# A minibinder for a GIY-YIG domain protein of Vibrio mangrovi

The starting design is a 70-residue minibinder that lays its second and third helices against a GIY-YIG domain-containing protein from Vibrio mangrovi.

Target sequence: MEMNKFDFMVNGAEISSPSPAIYCLVSMNPRCIYIGQTNSKLGVLGRFSQHLSETSSNTFKQRIRTLFNYDEYTYDSIHGTYFSLPNRECFTSSASDYREAIEGLVQSELISIAAQKKFIVVSRVSKNRLCEQSEIKTLSQAVVEKFGKFLRCF

Starting binder: SEAERIDRAFRRAIRAARRLGDPELTFDLHNARQVALLYDEPLFDRAVADQLRFVEENAEALGVDDERNR

In silico complex, binder last:
């Protein structure tokens, strides 16, 4: 009976612009977090819309359904934030390896931070040697700081 | 494999923490299990699923039971 709720903060026009980003989706029920990356032509807003849809791009829903082994399960409400990456070719590239390196470091670092609020990070990460580069580490720390502040609201 | 050995050790520790009735310790062990298995996708998935179920079943004890989230 209760309608689905969707809350997110829009921070400037970049959310719909084609720009590289790392993003964080938070579900309160189940209590979990999905970390992702995008260079979508429709920006972070377009990527969030895919996650809310019933298309094959809804990877957060797919993770929840797989983990609970229940094809119809979905989150009750979702909150989102993002961090825009520098608009340079390595971050805008369709190859995505630089964005994925940041995504992976952010995910691994957020697991302990999210645990303080009993959130479980459910997204996956692969090893990526680019994570050893100092710029990648520096950007990842900035993302973790922003997402950590966001998580304190819950 | 080594990942499977690590997973079995964590599962044993988690069962012991549950018998002690210590939900904070149990949660911390679930979290450590997830970190230890980060790059082994099947075991990571099992670890995360177990942890999610634990939190749902023990939300009140963990201080995260909020009827507005249901």
């Amino acid at each position: 009976m209760e309608m689905n709720k969707f809350d997110f903060m829009v921070n400037g026009a970049e959310i719909s612009s084609p720009s590289p980003a790392i993003y964080c989706l938070v579900s309160m029920n189940p209590r979990c977090i999905y970390i992702g990356q995008t260079n979508s032509k429709l920006g972070v807003l377009g990527r969030f819309s895919q996650h809310l849809s019933e298309t094959s791009s809804n990877t957060f829903k797919q993770r929840i359904r797989t983990l609970f082994n229940y094809d119809e399960y979905t989150y009750d409400s979702i909150h989102g934030t993002y961090f825009s990456l520098p608009n340079r070719e390595c971050f805008t590239s369709s190859a995505s390896d630089y964005r994925e390196a940041i995504e992976g470091l952010v995910q691994s670092e957020l697991i302990s931070i999210a645990a303080q609020k009993k959130f479980i990070v459910v997204s996956r990460v692969s090893k990526n040697r680019l994570c050893e580069q100092s710029e990648i580490k520096t950007l990842s720390q900035a993302v973790v700081e922003k997402f950590g502040k966001f998580l304190r609201c819950f | 494999s080594e990942a499977e050995r690590i997973d079995r050790a964590f599962r044993r520790a988690i069962r012991a923490a549950r018998r002690l009735g210590d939900p904070e310790l149990t949660f911390d062990l679930h979290n450590a299990r997830q970190v230890a298995l980060l790059y082994d996708e099947p075991l990571f998935d099992r670890a995360v699923a177990d942890q999610l179920r634990f939190v749902e079943e023990n939300a009140e004890a963990l201080g995260v039971d909020d009827e507005r989230n249901r």

Binder helix 2 rests on the target's Ile111 and Ala115, and the following loop reaches Val125. Helix 3 covers the target's hydrophobic Leu67, Phe68, Ile120 and Val122 and forms salt bridges with Arg63 and Arg124. All structures and changes in binding described here are computed, not measured. Each variant is built on, and compared with, the best design so far, called the template. Substituted residues always belong to the binder, and their partners to the target.

## Helix 2 and the central loop

The first variant changes Leu38, a loop residue touching Val125, to Glu. The predicted effect is unfavorable for binding. Glu38 hydrogen-bonds to Ser108 and pairs with Lys127, but binder Gln34 loses Ile111 and the Val121 backbone, and binder Tyr39 leaves Val125. These losses appear to outweigh the new polar contacts.

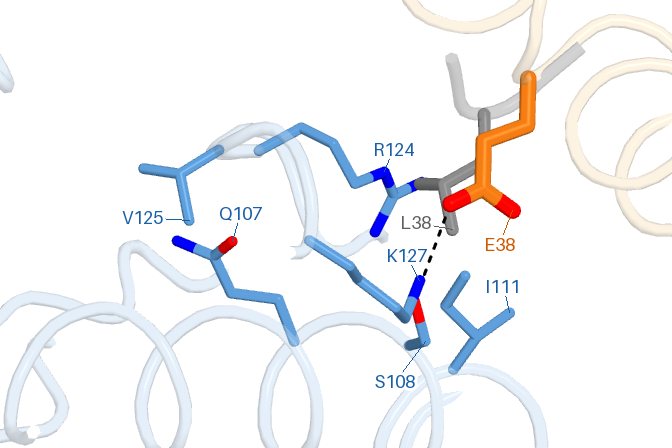
Leu38 to Glu near target Ser108, Val125 and Lys127, with the old side chain gray, the new one orange and target residues blue. The close-ups each come from a single predicted structure, whose polar contacts are dashed; the text goes by what most predictions agree on, which may be fewer bonds.

Asn31 in helix 2, which only grazes Ile111, Ser112 and Ala115, becomes Met. Modelled binding moves downward. The binder adopts a different pose, with Met31 against Leu67, Val122 and Arg124, so the longer, nonpolar side chain may favor a competing arrangement in this template.

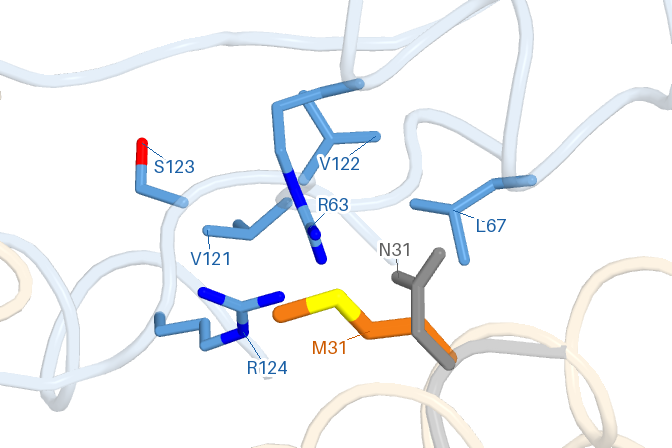
Asn31 to Met near target Leu67, Val122 and Arg124, with the old binder laid onto the new pose.

## Helix 3 and its neighbors

Gln51 in helix 3, which lies against Ile120, becomes Gly. The predicted interface is far more stable, and this variant becomes the template. Gly51 itself hardly reaches Ile120, but binder Phe27 now does, while binder Val55 shifts from Ile120 to Arg31. Removing the polar side chain probably lets the hydrophobic isoleucine settle between the helices.

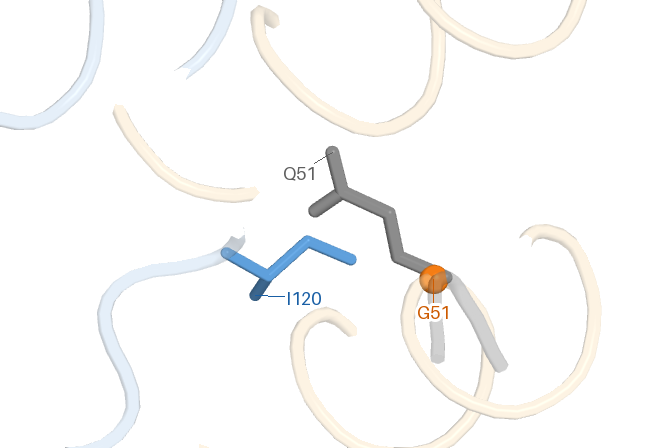
Gln51 to Gly beside target Ile120.

The next variant combines Phe44 to Leu, Asp45 to Leu, Glu56 to Lys and Val64 to Ser. In the template, Phe44 touches Arg124, Asp45 pairs with Arg63 and Arg124, Glu56 brushes Phe68, and Val64 meets Arg31 and Lys118. Predicted affinity falls sharply. The binder cannot be placed reliably; removing acidic residues near a basic surface may contribute, but no substitution is isolated.

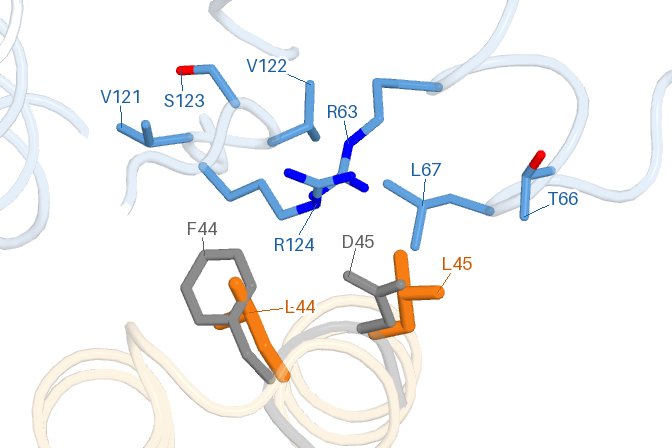
Asp45 to Leu and Phe44 to Leu near target Arg63, Leu67 and Arg124.

Leu38 to His, Phe44 to Ala, Val48 to Leu and Asn69 to Asp come together. They alter, respectively, contacts with Ser108 and Val125, with Arg124, with Leu67 and Val122, and with Met28. The interface is expected to become much weaker. No dependable pose emerges, so a gap at 44 and crowding at 48 are only possible explanations.

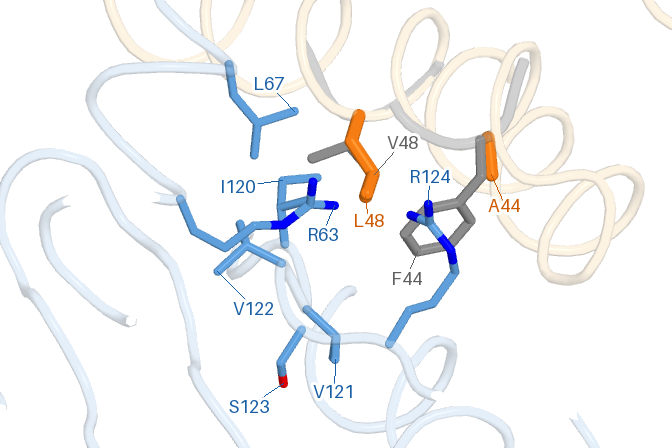
Val48 to Leu and Phe44 to Ala near target Leu67, Val122 and Arg124.

Another variant joins Phe27 to Leu, Val35 to Thr, Arg53 to Lys and Val64 to Ile. Phe27 spans Ala115, Lys118 and Ile120, Val35 touches Ile111, Arg53 hydrogen-bonds to the Leu67 backbone, and Val64 meets Arg31 and Lys118. The computed effect on binding is unfavorable. Ile64 keeps its partners, but Leu27 retains only Lys118, Thr35 scarcely reaches Ile111, and Lys53 has no steady partner. Thinner hydrophobic coverage is one likely cause.

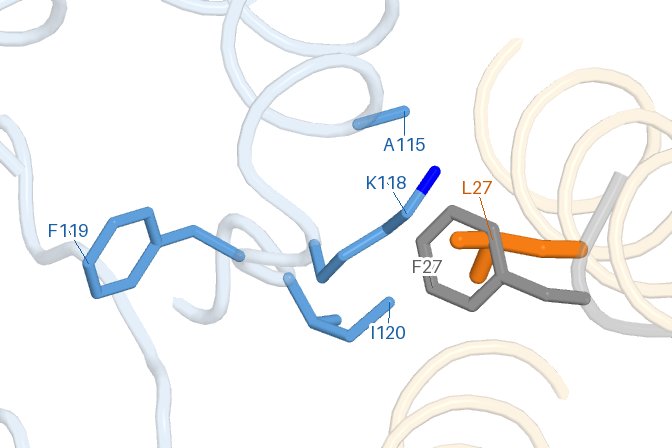
Phe27 to Leu near target Ala115, Lys118 and Ile120.

Phe44 to Arg, Val48 to Leu, Leu52 to Trp and Val64 to Phe follow. Phe44 faces Arg124, Val48 and Leu52 cover the hydrophobic patch around Leu67 and Val122, and Val64 adjoins Arg31 and Lys118. Modelled binding drops steeply. The pose is uncertain, though added bulk on the patch and an arginine facing Arg124 could both interfere.

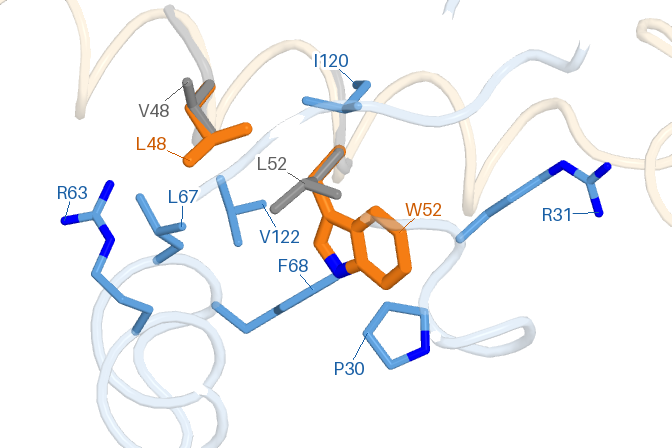
Leu52 to Trp and Val48 to Leu near target Leu67, Phe68, Ile120 and Val122, with the variant laid onto the earlier pose.

## Around the target segment from Ile120 to Lys127

One variant combines Asn31 to Met, Leu38 to Glu, Glu41 to Ala and Phe44 to Tyr. Beforehand, Asn31 touches Ala115, Leu38 touches Ser108 and Val125, and both Glu41 and Phe44 meet Arg124, the former through a salt bridge. The predicted interface is more stable, and all four substitutions enter the template.

Met31 covers Ala115 and Ile120. Glu38 keeps Val125 while bonding to Ser108 and Lys127, and Ala41 still touches Arg124. Tyr44 lies along Ser123 to Val125 and hydrogen-bonds to the Ser123 backbone. Credit cannot be divided, but Met31 and Glu38 each scored poorly alone in the starting design, so their value seems to depend on their surroundings.

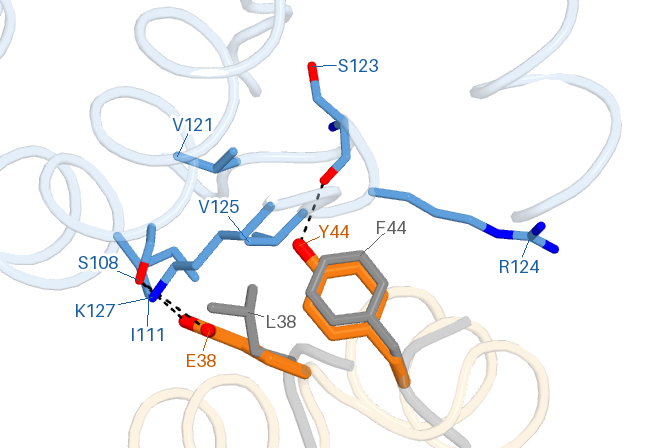
Phe44 to Tyr and Leu38 to Glu near target Ser108, Ser123, Arg124, Val125 and Lys127.

Asp45, which pairs with Arg63 and Arg124 and touches Leu67, becomes Phe. Predicted affinity is roughly preserved, and the template keeps Asp. The ring rests against the same residues, suggesting that aromatic contact with the arginines can stand in for the salt bridges.

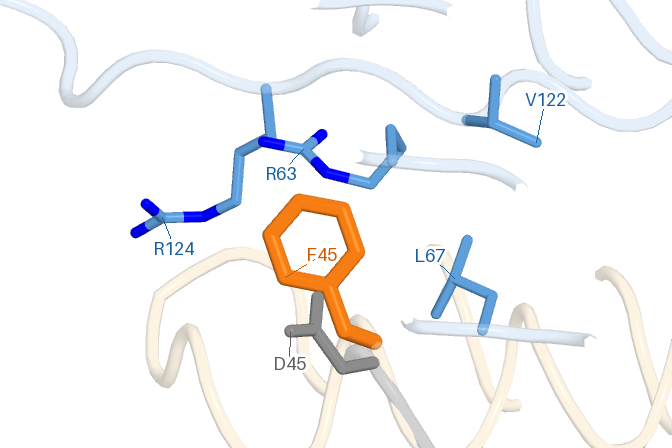
Asp45 to Phe among target Arg63, Leu67 and Arg124.

Val48, in contact with Leu67 and Val122, becomes Ala. The interface is expected to weaken. Ala48 reaches only Leu67, and binder Leu52 also loses Val122, which probably leaves the hydrophobic center underfilled.

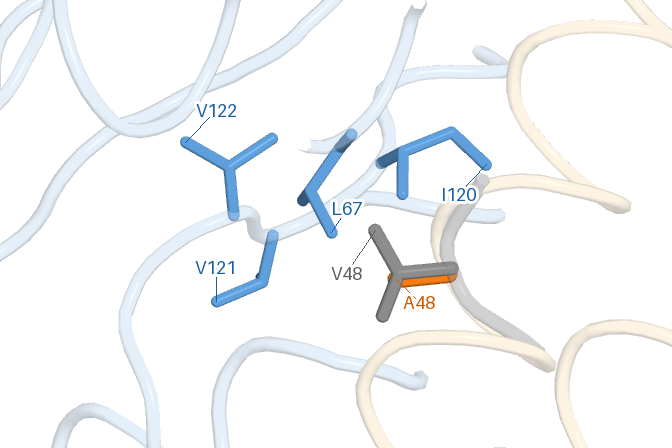
Val48 to Ala near target Leu67 and Val122.

Glu38, engaged with Ser108, Val125 and Lys127, becomes Asn. The prediction is unfavorable for binding. Asn38 keeps the Ser108 hydrogen bond and the Val125 contact but cannot form the salt bridge, suggesting that the charge matters in this template.

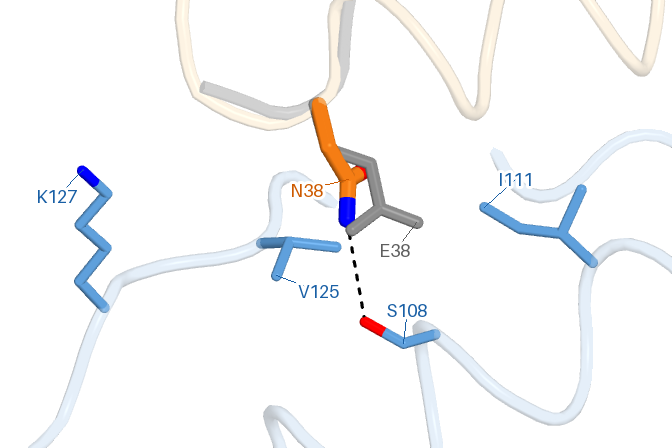
Glu38 to Asn near target Ser108, Val125 and Lys127.

## The hydrophobic surfaces and flanking loops

Gln34 to Ser, Leu52 to Ala, Val64 to Leu and Asn69 to Asp are introduced together. Gln34 touches Ile111 and bonds to the Val121 backbone, while Leu52 spans Leu67, Phe68, Ile120 and Val122. Val64 meets Arg31 and Lys118, and Asn69 skims Met28. Computed binding moves far downward. Leu64 keeps its partners, but Ser34 and Asp69 have no steady ones, and Ala52 retains only Phe68. Shortening 34 and 52 plausibly explains much of the loss.

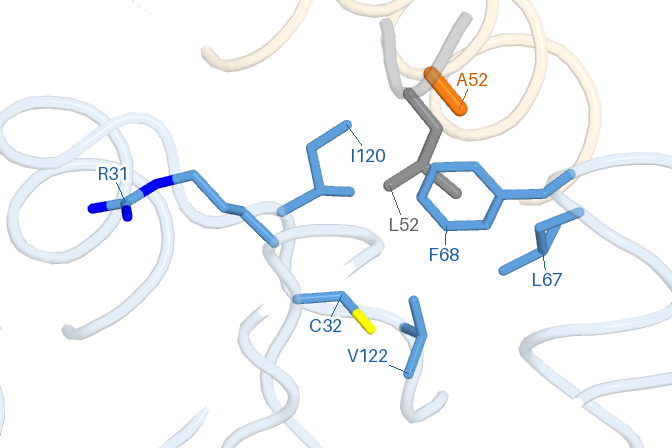
Leu52 to Ala near target Leu67, Phe68, Ile120 and Val122.

Val35 in helix 2, resting on Ile111, becomes Asn. The modelled interface is less stable. Asn35 still touches Ile111, while binder Tyr44 loses some contact with Ser123. A polar amide is presumably a poorer match for isoleucine.

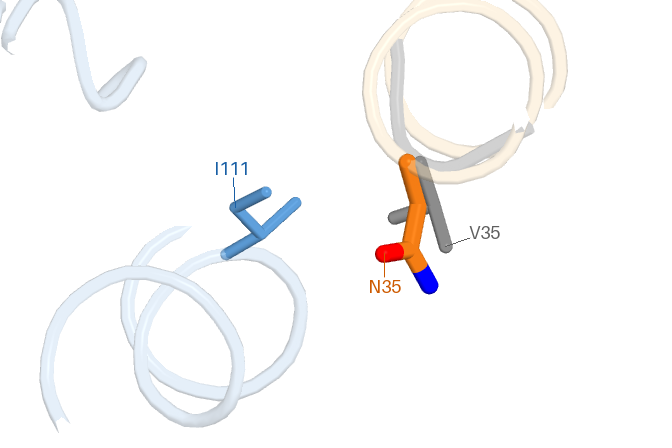
Val35 to Asn beside target Ile111.

Met31 to His, Glu38 to Trp, Ala41 to Glu and Glu56 to Arg form the next variant. Met31 covers Ala115 and Ile120, Glu38 bonds to Ser108 and Lys127, Ala41 touches Arg124, and Glu56 hydrogen-bonds to Tyr73. Predicted affinity is greatly lowered. Glu41 pairs with Arg124, and Trp38 spreads over Gln107, Ser108, Ile111 and Arg124. However, the Lys127 and Tyr73 bonds vanish, binder His31 and Phe27 miss Ile120, and binder Val35 leaves Ile111. The new contacts apparently fail to compensate.

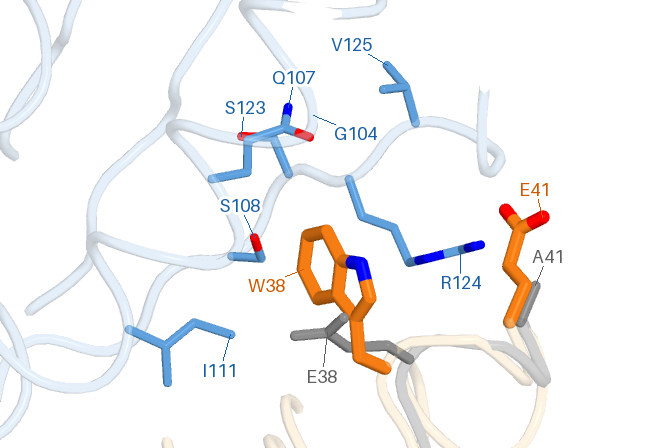
Glu38 to Trp and Ala41 to Glu near target Gln107, Ser108, Ile111 and Arg124.

Glu38, the partner of Ser108, Val125 and Lys127, becomes Tyr. The interface is expected to become much weaker. With no trustworthy pose, contacts offer no explanation, although tyrosine both adds bulk and removes the charge.

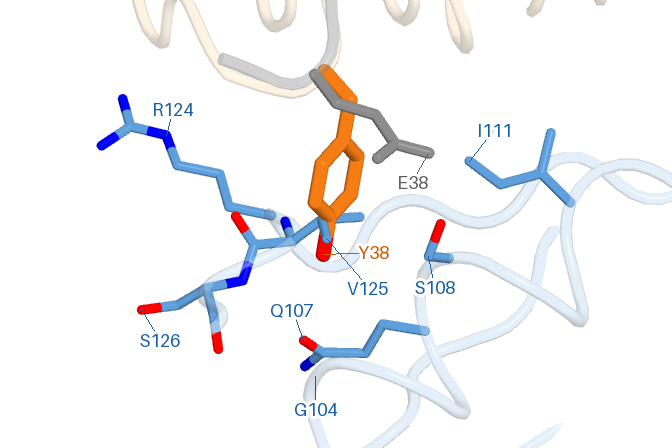
Glu38 to Tyr near target Ser108, Ile111 and Val125, with the variant laid onto the earlier pose.

Val64, in the loop after helix 3 and touching Arg31 and Lys118, becomes Arg. The modelled effect is unfavorable for binding. Arg64 finds no steady partner, perhaps repelled by these basic residues, and binder Phe27 loses Ile120.

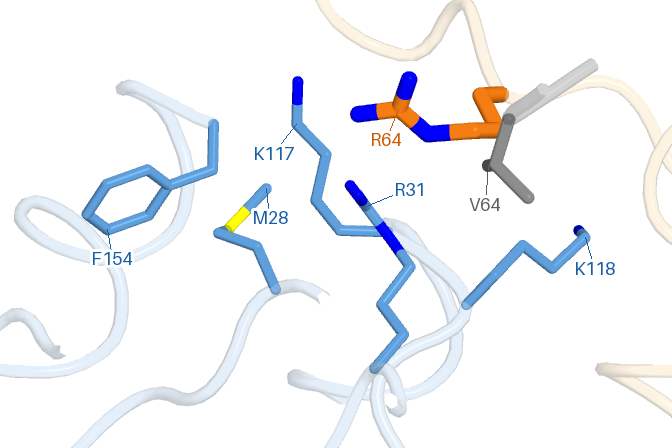
Val64 to Arg near target Arg31, Lys117 and Lys118.

## What the target asks of a binder

The best design carries Asn31 to Met, Leu38 to Glu, Glu41 to Ala, Phe44 to Tyr and Gln51 to Gly. Its interface is confidently modelled, and its predicted binding is far better than that of the starting design.

Final binder: SEAERIDRAFRRAIRAARRLGDPELTFDLHMARQVALEYDAPLYDRAVADGLRFVEENAEALGVDDERNR

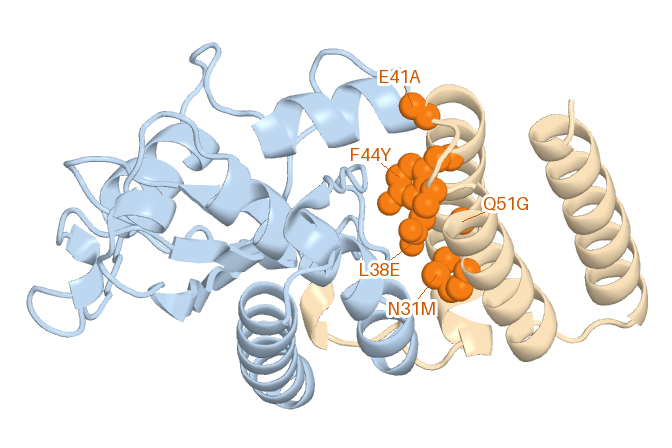
The final complex, with the target pale blue, the binder pale orange and side chains that differ from the start as orange spheres.

The predictions favor a closely fitted hydrophobic center. Binder Val48 and Leu52 cover the target patch around Leu67 and Val122, Phe27 and Met31 meet Ala115 and Ile120, and Gly51 appears to leave Ile120 room. Nonpolar Val35 suits Ile111.

Around this center, the favored design has binder Gln34 and Tyr44 hydrogen-bonding to the target backbone and Glu38 pairing with Lys127. Position 45 accepts Asp or Phe against the arginines. Support for Phe27, Met31, Gln34, Tyr44 and Leu52 comes only from combined substitutions.

The predictions disfavor shrinking Val48, making position 35 polar, replacing Glu38 with an uncharged or aromatic residue in this setting, and placing arginine at 64 beside the target's Arg31 and Lys118. Enlarging 48 or 52 is also suspect, though neither was tested alone.